The target is the DNA replication complex GINS protein PSF2 from Endopterygota: MEPAELEFIGENSLIGVVPNFNHDSIYLISGTIEPFRGGTPLYVPLWLGIHLRQQQKCRIVTPNWMDIDLLEDIKEEEKRVREFTKMPSENYMVEAKLILSTAPEDVPSSDAIKTLIKDIYDVRCAKLRTTVENFITSEAFHTVNLENVTVLELHTVQPMLPHAMDLLTRLEQARKTARPGNATSQSLVAGVSAGLNQSGQSRPW

The starting binder is a 115-residue nanobody: QLQLVESGGGLVQAGGSMRLSCAASRNIINYVMGWHRQAPGKQRELVAKIFLGFELYADSVKGRFTISRDNTKNTVYLQMNSLKVEDTAVYYCAARESGKRPAYWGQGTQVTVSS

Modelled complex:
Amino acid sequence: MEPAELEFIGENSLIGVVPNFNHDSIYLISGTIEPFRGGTPLYVPLWLGIHLRQQQKCRIVTPNWMDIDLLEDIKEEEKRVREFTKMPSENYMVEAKLILSTAPEDVPSSDAIKTLIKDIYDVRCAKLRTTVENFITSEAFHTVNLENVTVLELHTVQPMLPHAMDLLTRLEQARKTARPGNATSQSLVAGVSAGLNQSGQSRPW
Amino acid sequence: QLQLVESGGGLVQAGGSMRLSCAASRNIINYVMGWHRQAPGKQRELVAKIFLGFELYADSVKGRFTISRDNTKNTVYLQMNSLKVEDTAVYYCAARESGKRPAYWGQGTQVTVSS
Repeated sequence: MEPAELEFIGENSLIGVVPNFNHDSIYLISGTIEPFRGGTPLYVPLWLGIHLRQQQKCRIVTPNWMDIDLLEDIKEEEKRVREFTKMPSENYMVEAKLILSTAPEDVPSSDAIKTLIKDIYDVRCAKLRTTVENFITSEAFHTVNLENVTVLELHTVQPMLPHAMDLLTRLEQARKTARPGNATSQSLVAGVSAGLNQSGQSRPW
Repeated sequence: QLQLVESGGGLVQAGGSMRLSCAASRNIINYVMGWHRQAPGKQRELVAKIFLGFELYADSVKGRFTISRDNTKNTVYLQMNSLKVEDTAVYYCAARESGKRPAYWGQGTQVTVSS
């Protein structure tokens, strides 16, 4: 994982932890962390939660979105639609990798969750590759909807054909123009409308 | 125990719009919230559901209905546009806690679309 991606995650990603120690508030540039009380959950930056867990000073509270039923719905919807499904977190792959490699025992059904997240990622990356290939080889107008594509996923197409570097530069510029500052997967390319994922069939409760 | 109360139903002409509301008795941030409907003589079917920004719609309502939530008001909405006679049904709000199976159901609100 790139250092710059870690900095973005640290600013915007929080994780629940249950500490086994007491400590006064911690003052960070990005905000104040509430006091630690042993046995009482609190939210901390993801990097801190992972660090504390690696030192066995806390238990990770599983993020709400790491839920089998939700992830199965997302996977099926992603497979059904041409567009990109809105992910539960911009950094879902990084969060999953860090949590599941550091504390799989804190995640109920961690193997199933890991498989579902990998399946979703693989479907999305294959879809992105096809989208980029069609854009590069098309003589038609350059309208492509990359709404909901994460920054990490966008970088997976970087090693494609020589023209892919021009494409990546244009896509990154379009993302910066649409949302200056912290980068997200929500970007618009000229000539496309912002899309909501629309799906037909869903599983009942 | 979570209680759900639907409101906003009634009679509307085809092509019209209507918004349903579902008020929850407590915080719903950790719940998968949804709308289901049951037409006379038919089985209850999913219309839409929402969790953490993920929205999913039945094919029959795609592009016409929008689900949304306001966690500060513990309320879920269903905006129904371009209504059709076949949308006539009792609409139920439903909630399932993430990672759990038990569902909570509201009492339902009647939506009638006249031609």

The site is a helical stretch of PSF2 and its flanking loops. On the helix, hydrophobic L70 and I74 lie among charged D69, D73, E77 and R80. The loops supply N64, W65 and D67 on one side, and E83, T85, K86 and P88 on the other. Numbering is sequential along each chain and follows no antibody scheme. All structures and binding effects here are computed estimates that await experimental confirmation. Each variant is compared with the working design, the best sequence so far.

Binding after F54K/Y57T is predicted to be worse than that of the starting design. Both swaps replace an aromatic ring in CDR2 with a polar side chain, which may remove useful packing surface. Neither sequence can be placed reliably on the target, so contacts cannot explain the result.

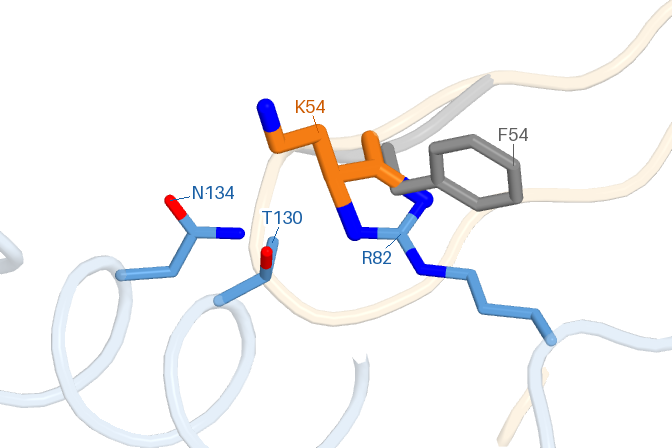
F54K with the old binder overlaid on the new pose, showing the old side chain in gray, the new in orange, and target R82, T130 and N134 in blue. The close-ups each come from a single predicted structure, whose polar contacts are dashed; the text goes by what most predictions agree on, which may be fewer bonds.

Judged against the starting design, the V32M/G99H variant's modelled hold on the target is looser. The swaps enlarge one residue in CDR1 and another in CDR3. The binding mode is again uncertain, leaving the cause open, and the starting sequence stays.

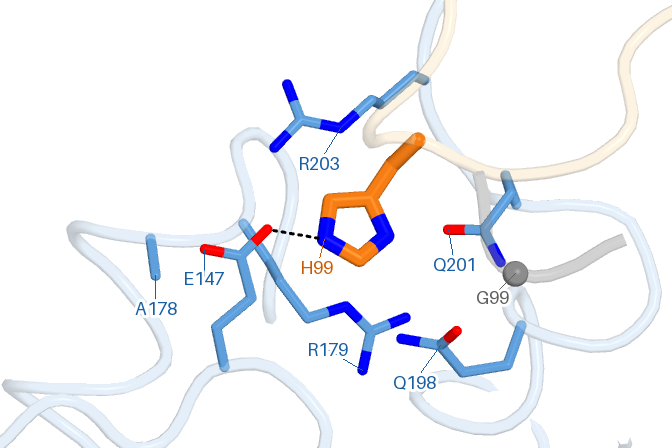
G99H, overlaid on the new pose, with target E147, R179, Q198 and R203.

If F54W/A103L is applied, binding is expected to go up sharply. The nanobody now takes a well-defined position, with W54 in CDR2 lying against target L70, D73 and I74, while L103 in CDR3 makes no lasting contact. The broad indole plausibly covers the helix's hydrophobic patch better than a phenyl ring, although the two swaps are not tested separately. Both enter the working design.

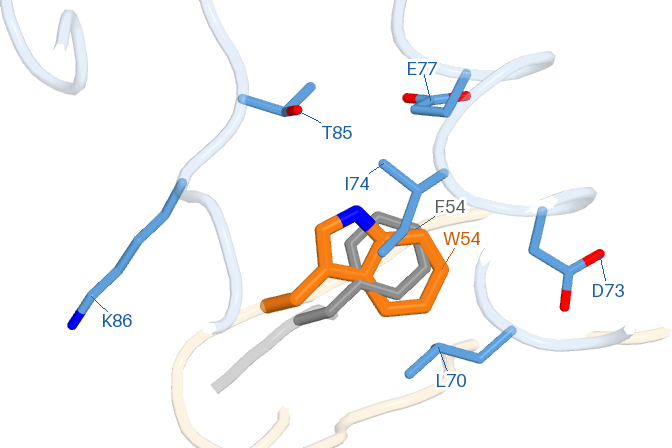
F54W with target L70, D73, I74 and E77.

With this working design as the baseline, G99Y greatly lowers predicted affinity. The backbone of G99 in CDR3 hydrogen-bonds to target D67, whereas the tyrosine meets target N145 in a different binding mode. A bulky ring may be hard to fit into the original arrangement, and glycine stays.

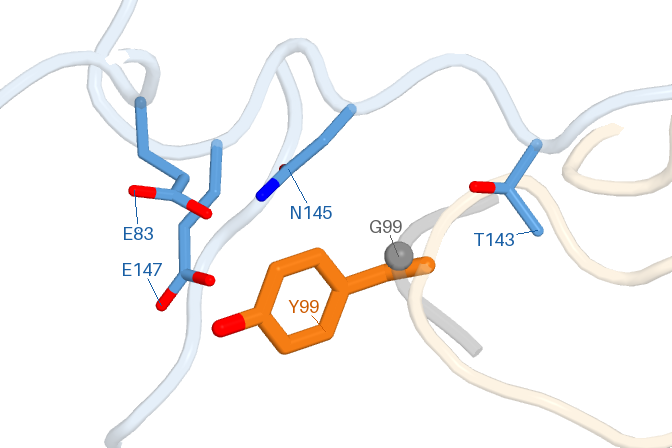
G99Y, overlaid on the new pose, with target E83, T143, N145 and E147.

Computed binding after S98N is far worse than that of the working design. S98 in CDR3 hydrogen-bonds to the backbone of target N64, and with asparagine there the nanobody has no dependable placement. Asparagine can also form hydrogen bonds, but its longer amide may not suit the geometry of a short hydroxyl. The swap is dropped.

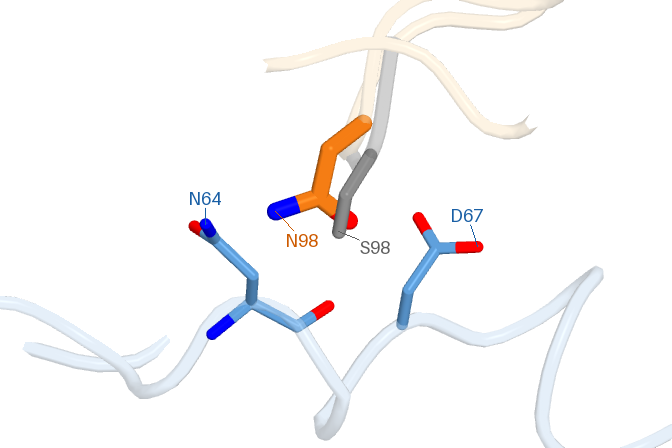
S98N with target N64 and D67.

Against the working design, the F51A/G53D variant's predicted hold is much looser. In CDR2, F51 rests against target N64, W65 and L70, of which alanine reaches only L70. D53 makes a backbone hydrogen bond to target K86, which glycine only grazed. As the nanobody shifts, its I29 and W54 gain hydrogen bonds to target N64 and K86 respectively, and its N30 loses one to N64. The new bonds apparently cannot make up for the missing ring, though the aspartate may carry its own cost. Neither swap is kept.

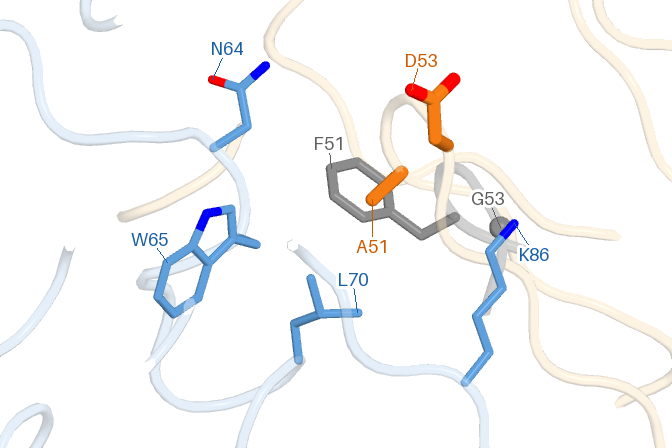
F51A/G53D with target N64, W65, L70 and K86.

If S98T is applied, binding is predicted to go up. Threonine keeps the hydrogen bond to the backbone of target N64 and, with a shift in pose, adds packing against target N64 and D67. Unlike asparagine, it holds a hydroxyl at serine's reach, and its extra methyl probably improves the fit. T98 joins the working design.

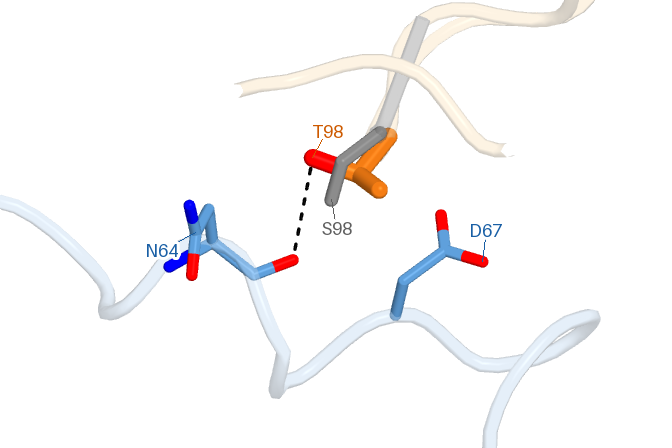
S98T with target N64 and D67.

Relative to that working design, L52G/G53N/L56K raises computed affinity. Within CDR2, position 52 gives up only glancing contact with target N64 and P88, and N53 settles against target K86. K56 keeps leucine's contact with target E77 and adds a salt bridge to target D73. Lysine seems well matched to this acidic face of the helix, but the gain cannot be assigned to one swap. All three are carried forward.

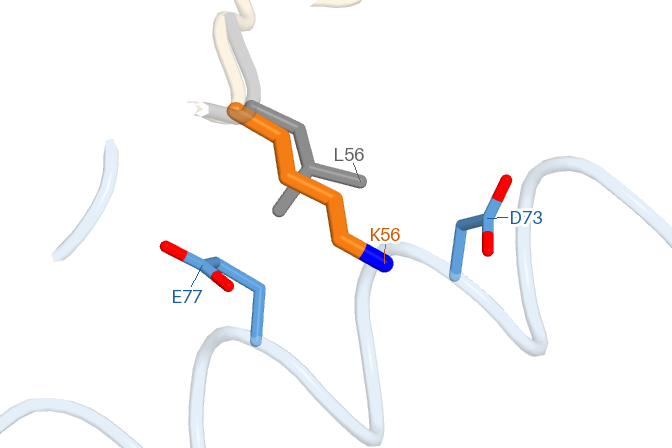
L56K with target D73 and E77.

Binding after W54Y/T98A is modelled as far worse than that of the working design. Tyrosine still lies on target L70 and I74, reaches T85 and hydrogen-bonds to D73, but lacks tryptophan's contact with E77. A98 touches target D67 while losing both the bond and the packing with N64. The pose shifts, and binder K49 gains packing against target D73. The smaller ring, the missing hydroxyl at 98 or both could be responsible, and W54 and T98 stay.

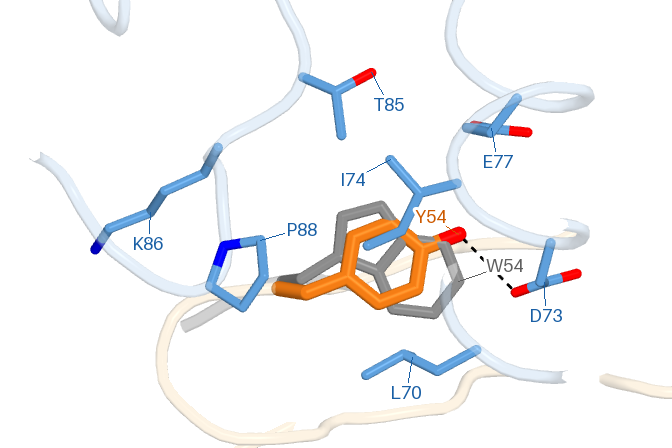
W54Y with target L70, D73, I74, E77 and T85.

Judged against the working design, the Y57W/G99K variant's predicted hold is neither firmer nor looser. Binder positions 57 and 99 keep their backbone hydrogen bonds to target R80 and D67, which may explain the tolerance. K99 also hydrogen-bonds to the backbone of target T62 and lies along T62 and N64, and binder N30 gains packing with N64, all without evident benefit. A flexible lysine seems to fit at 99 where tyrosine does not. The working design is unchanged.

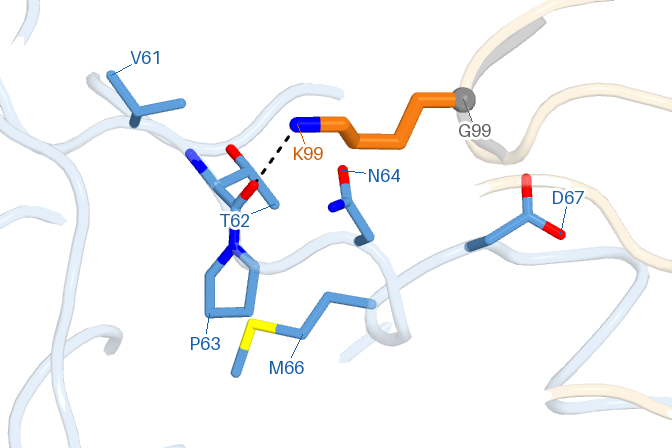
G99K, overlaid on the new pose, with target T62, N64 and D67.

If K56A/R96H is applied, binding is expected to go down steeply. A56 still touches target E77 but cannot pair with D73. In CDR3, histidine trades R96's salt bridge with target D67 for a faint contact with D69, and binder T98 loses its bond and packing with target N64. Removing two positive charges from an acidic site is the likely cause, with each one's share unknown. Both swaps are discarded.

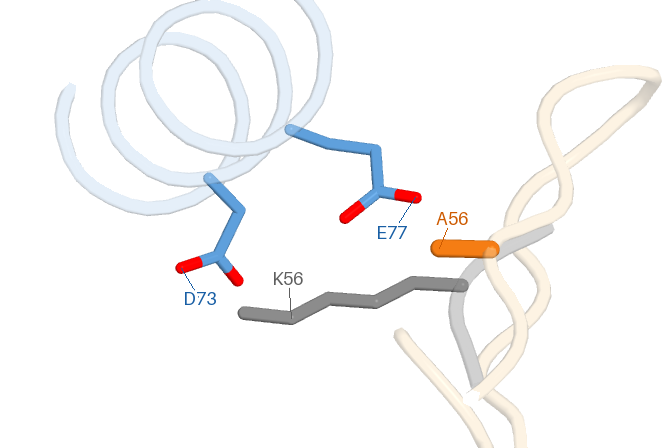
K56A with target D73 and E77.

With the working design as the baseline, N53V/Y57K/G99K keeps predicted affinity about level. Valine contacts target K86 as asparagine does, while K57 loses the backbone bond to target R80 and only brushes it. K99 keeps its bond to target D67 and again engages target T62, and binder R96 gains a salt bridge to target D69. The gains and losses may cancel or may all be small, and the variant is not adopted.

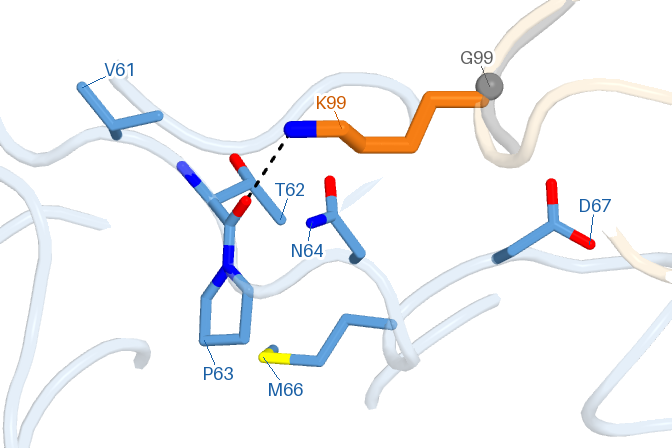
G99K with target T62, N64 and D67.

Predicted binding after I29N/W54S/G99Y is far worse than that of the working design. I29 in CDR1 only skims target N64, but W54 spans target L70, D73, I74 and E77, a surface too wide for serine. The variant cannot be placed with confidence and is set aside. Since G99Y was damaging alone, the loss cannot be pinned on W54S.

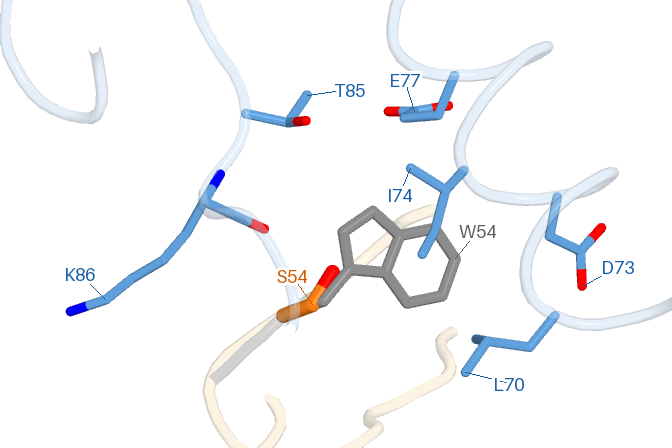
W54S, overlaid on the earlier pose, with target L70, D73, I74 and E77.

Compared with the working design, the F51N/W54H variant has a much looser computed hold. Binder F51 covers target N64, W65, L70 and P88, sharing L70 with W54. Smaller, more polar side chains at both positions probably break up this hydrophobic cluster, although no reliable pose emerges to show it. Both aromatics stay.

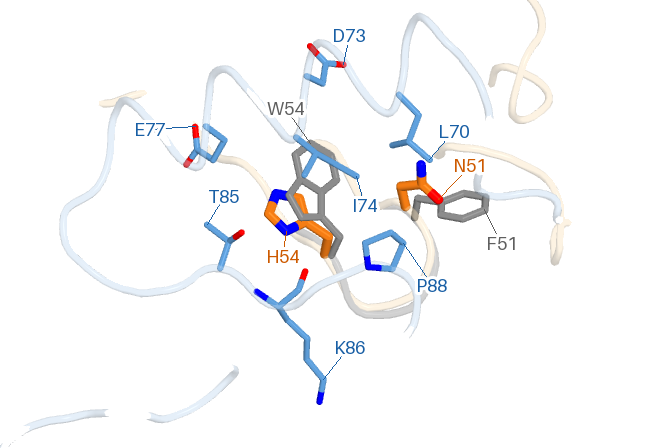
F51N/W54H, overlaid on the earlier pose, with target L70, D73, I74 and P88.

If N30F/W54L/R96A is applied, binding is predicted to fall a long way. The swaps remove the CDR1 amide that hydrogen-bonds to target N64, the indole on the helix and the charge paired with target D67. The variant has no settled position, and with three changes it cannot show whether leucine alone would serve at 54. It is not kept.

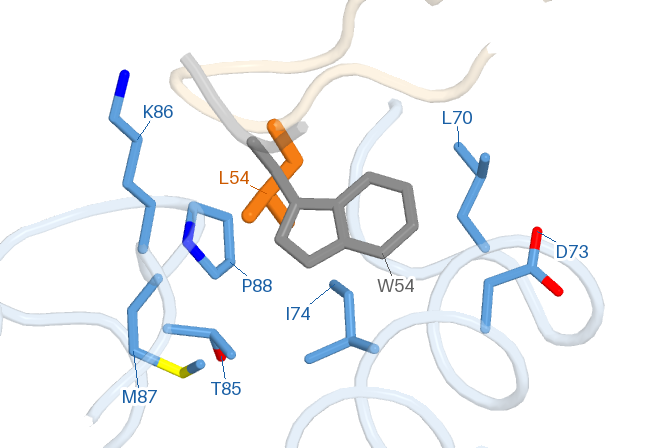
W54L with target L70, D73, I74 and T85.

Relative to the working design, I29L/K49A/R96T greatly lowers modelled affinity. I29L is a conservative change at a marginal contact, whereas K49 in CDR2 and R96 in CDR3 form salt bridges with target D73 and D67. Losing those charges is the more plausible explanation, though the variant's placement is too uncertain to confirm it. The working design stands.

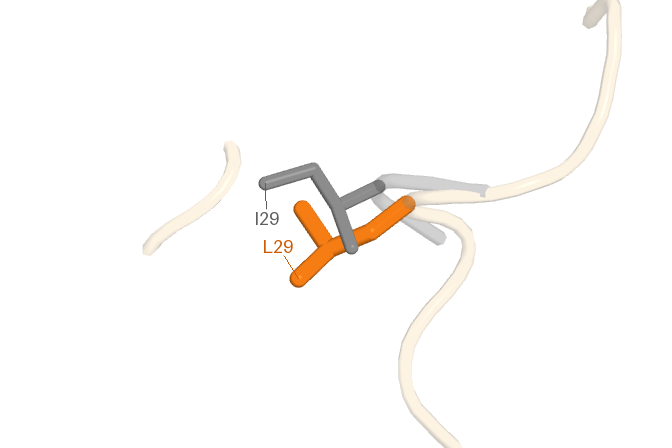
I29L, with the variant overlaid on the earlier pose.

The best design overall carries L52G/G53N/F54W/L56K/S98T/A103L and is predicted to bind far better than the start, through a confidently modelled interface: QLQLVESGGGLVQAGGSMRLSCAASRNIINYVMGWHRQAPGKQRELVAKIFGNWEKYADSVKGRFTISRDNTKNTVYLQMNSLKVEDTAVYYCAARETGKRPLYWGQGTQVTVSS

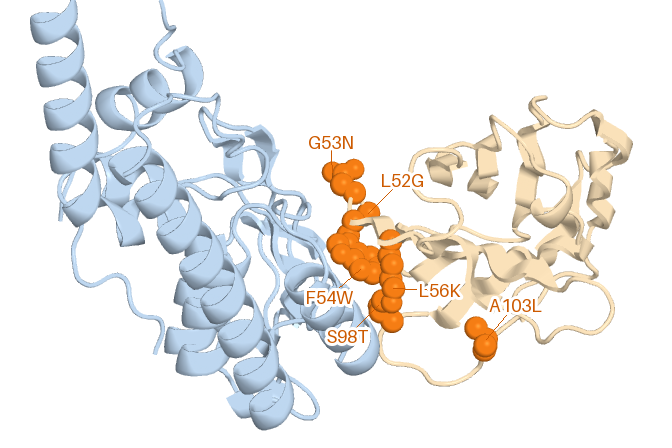
The whole complex, with the target in pale blue, the binder in pale orange and side chains that differ from the start as orange spheres.

The predictions favor a binder that covers target L70 and I74 with large aromatic side chains and meets the nearby acids with positive charge. Binder F51 and W54 form the hydrophobic center, joined by V32. Around it, binder K49 and K56 pair with target D73, and R96 with target D67. Framework D59 and K62 add salt bridges to target R80 and E83, though neither is varied and K62 also sits near the like charge of R80.

At the target's N64 loop, the predictions favor a short hydroxyl side chain at binder position 98, threonine over serine, with N30 supplying another hydrogen bond. Binder positions 53 and 57 appear permissive, and 99 accepts glycine or lysine. The clearest things to avoid are asparagine at 98 and tyrosine at 99, each tested alone. The combined swaps also argue against shrinking the aromatic pair or stripping away the basic residues that face D67 and D73.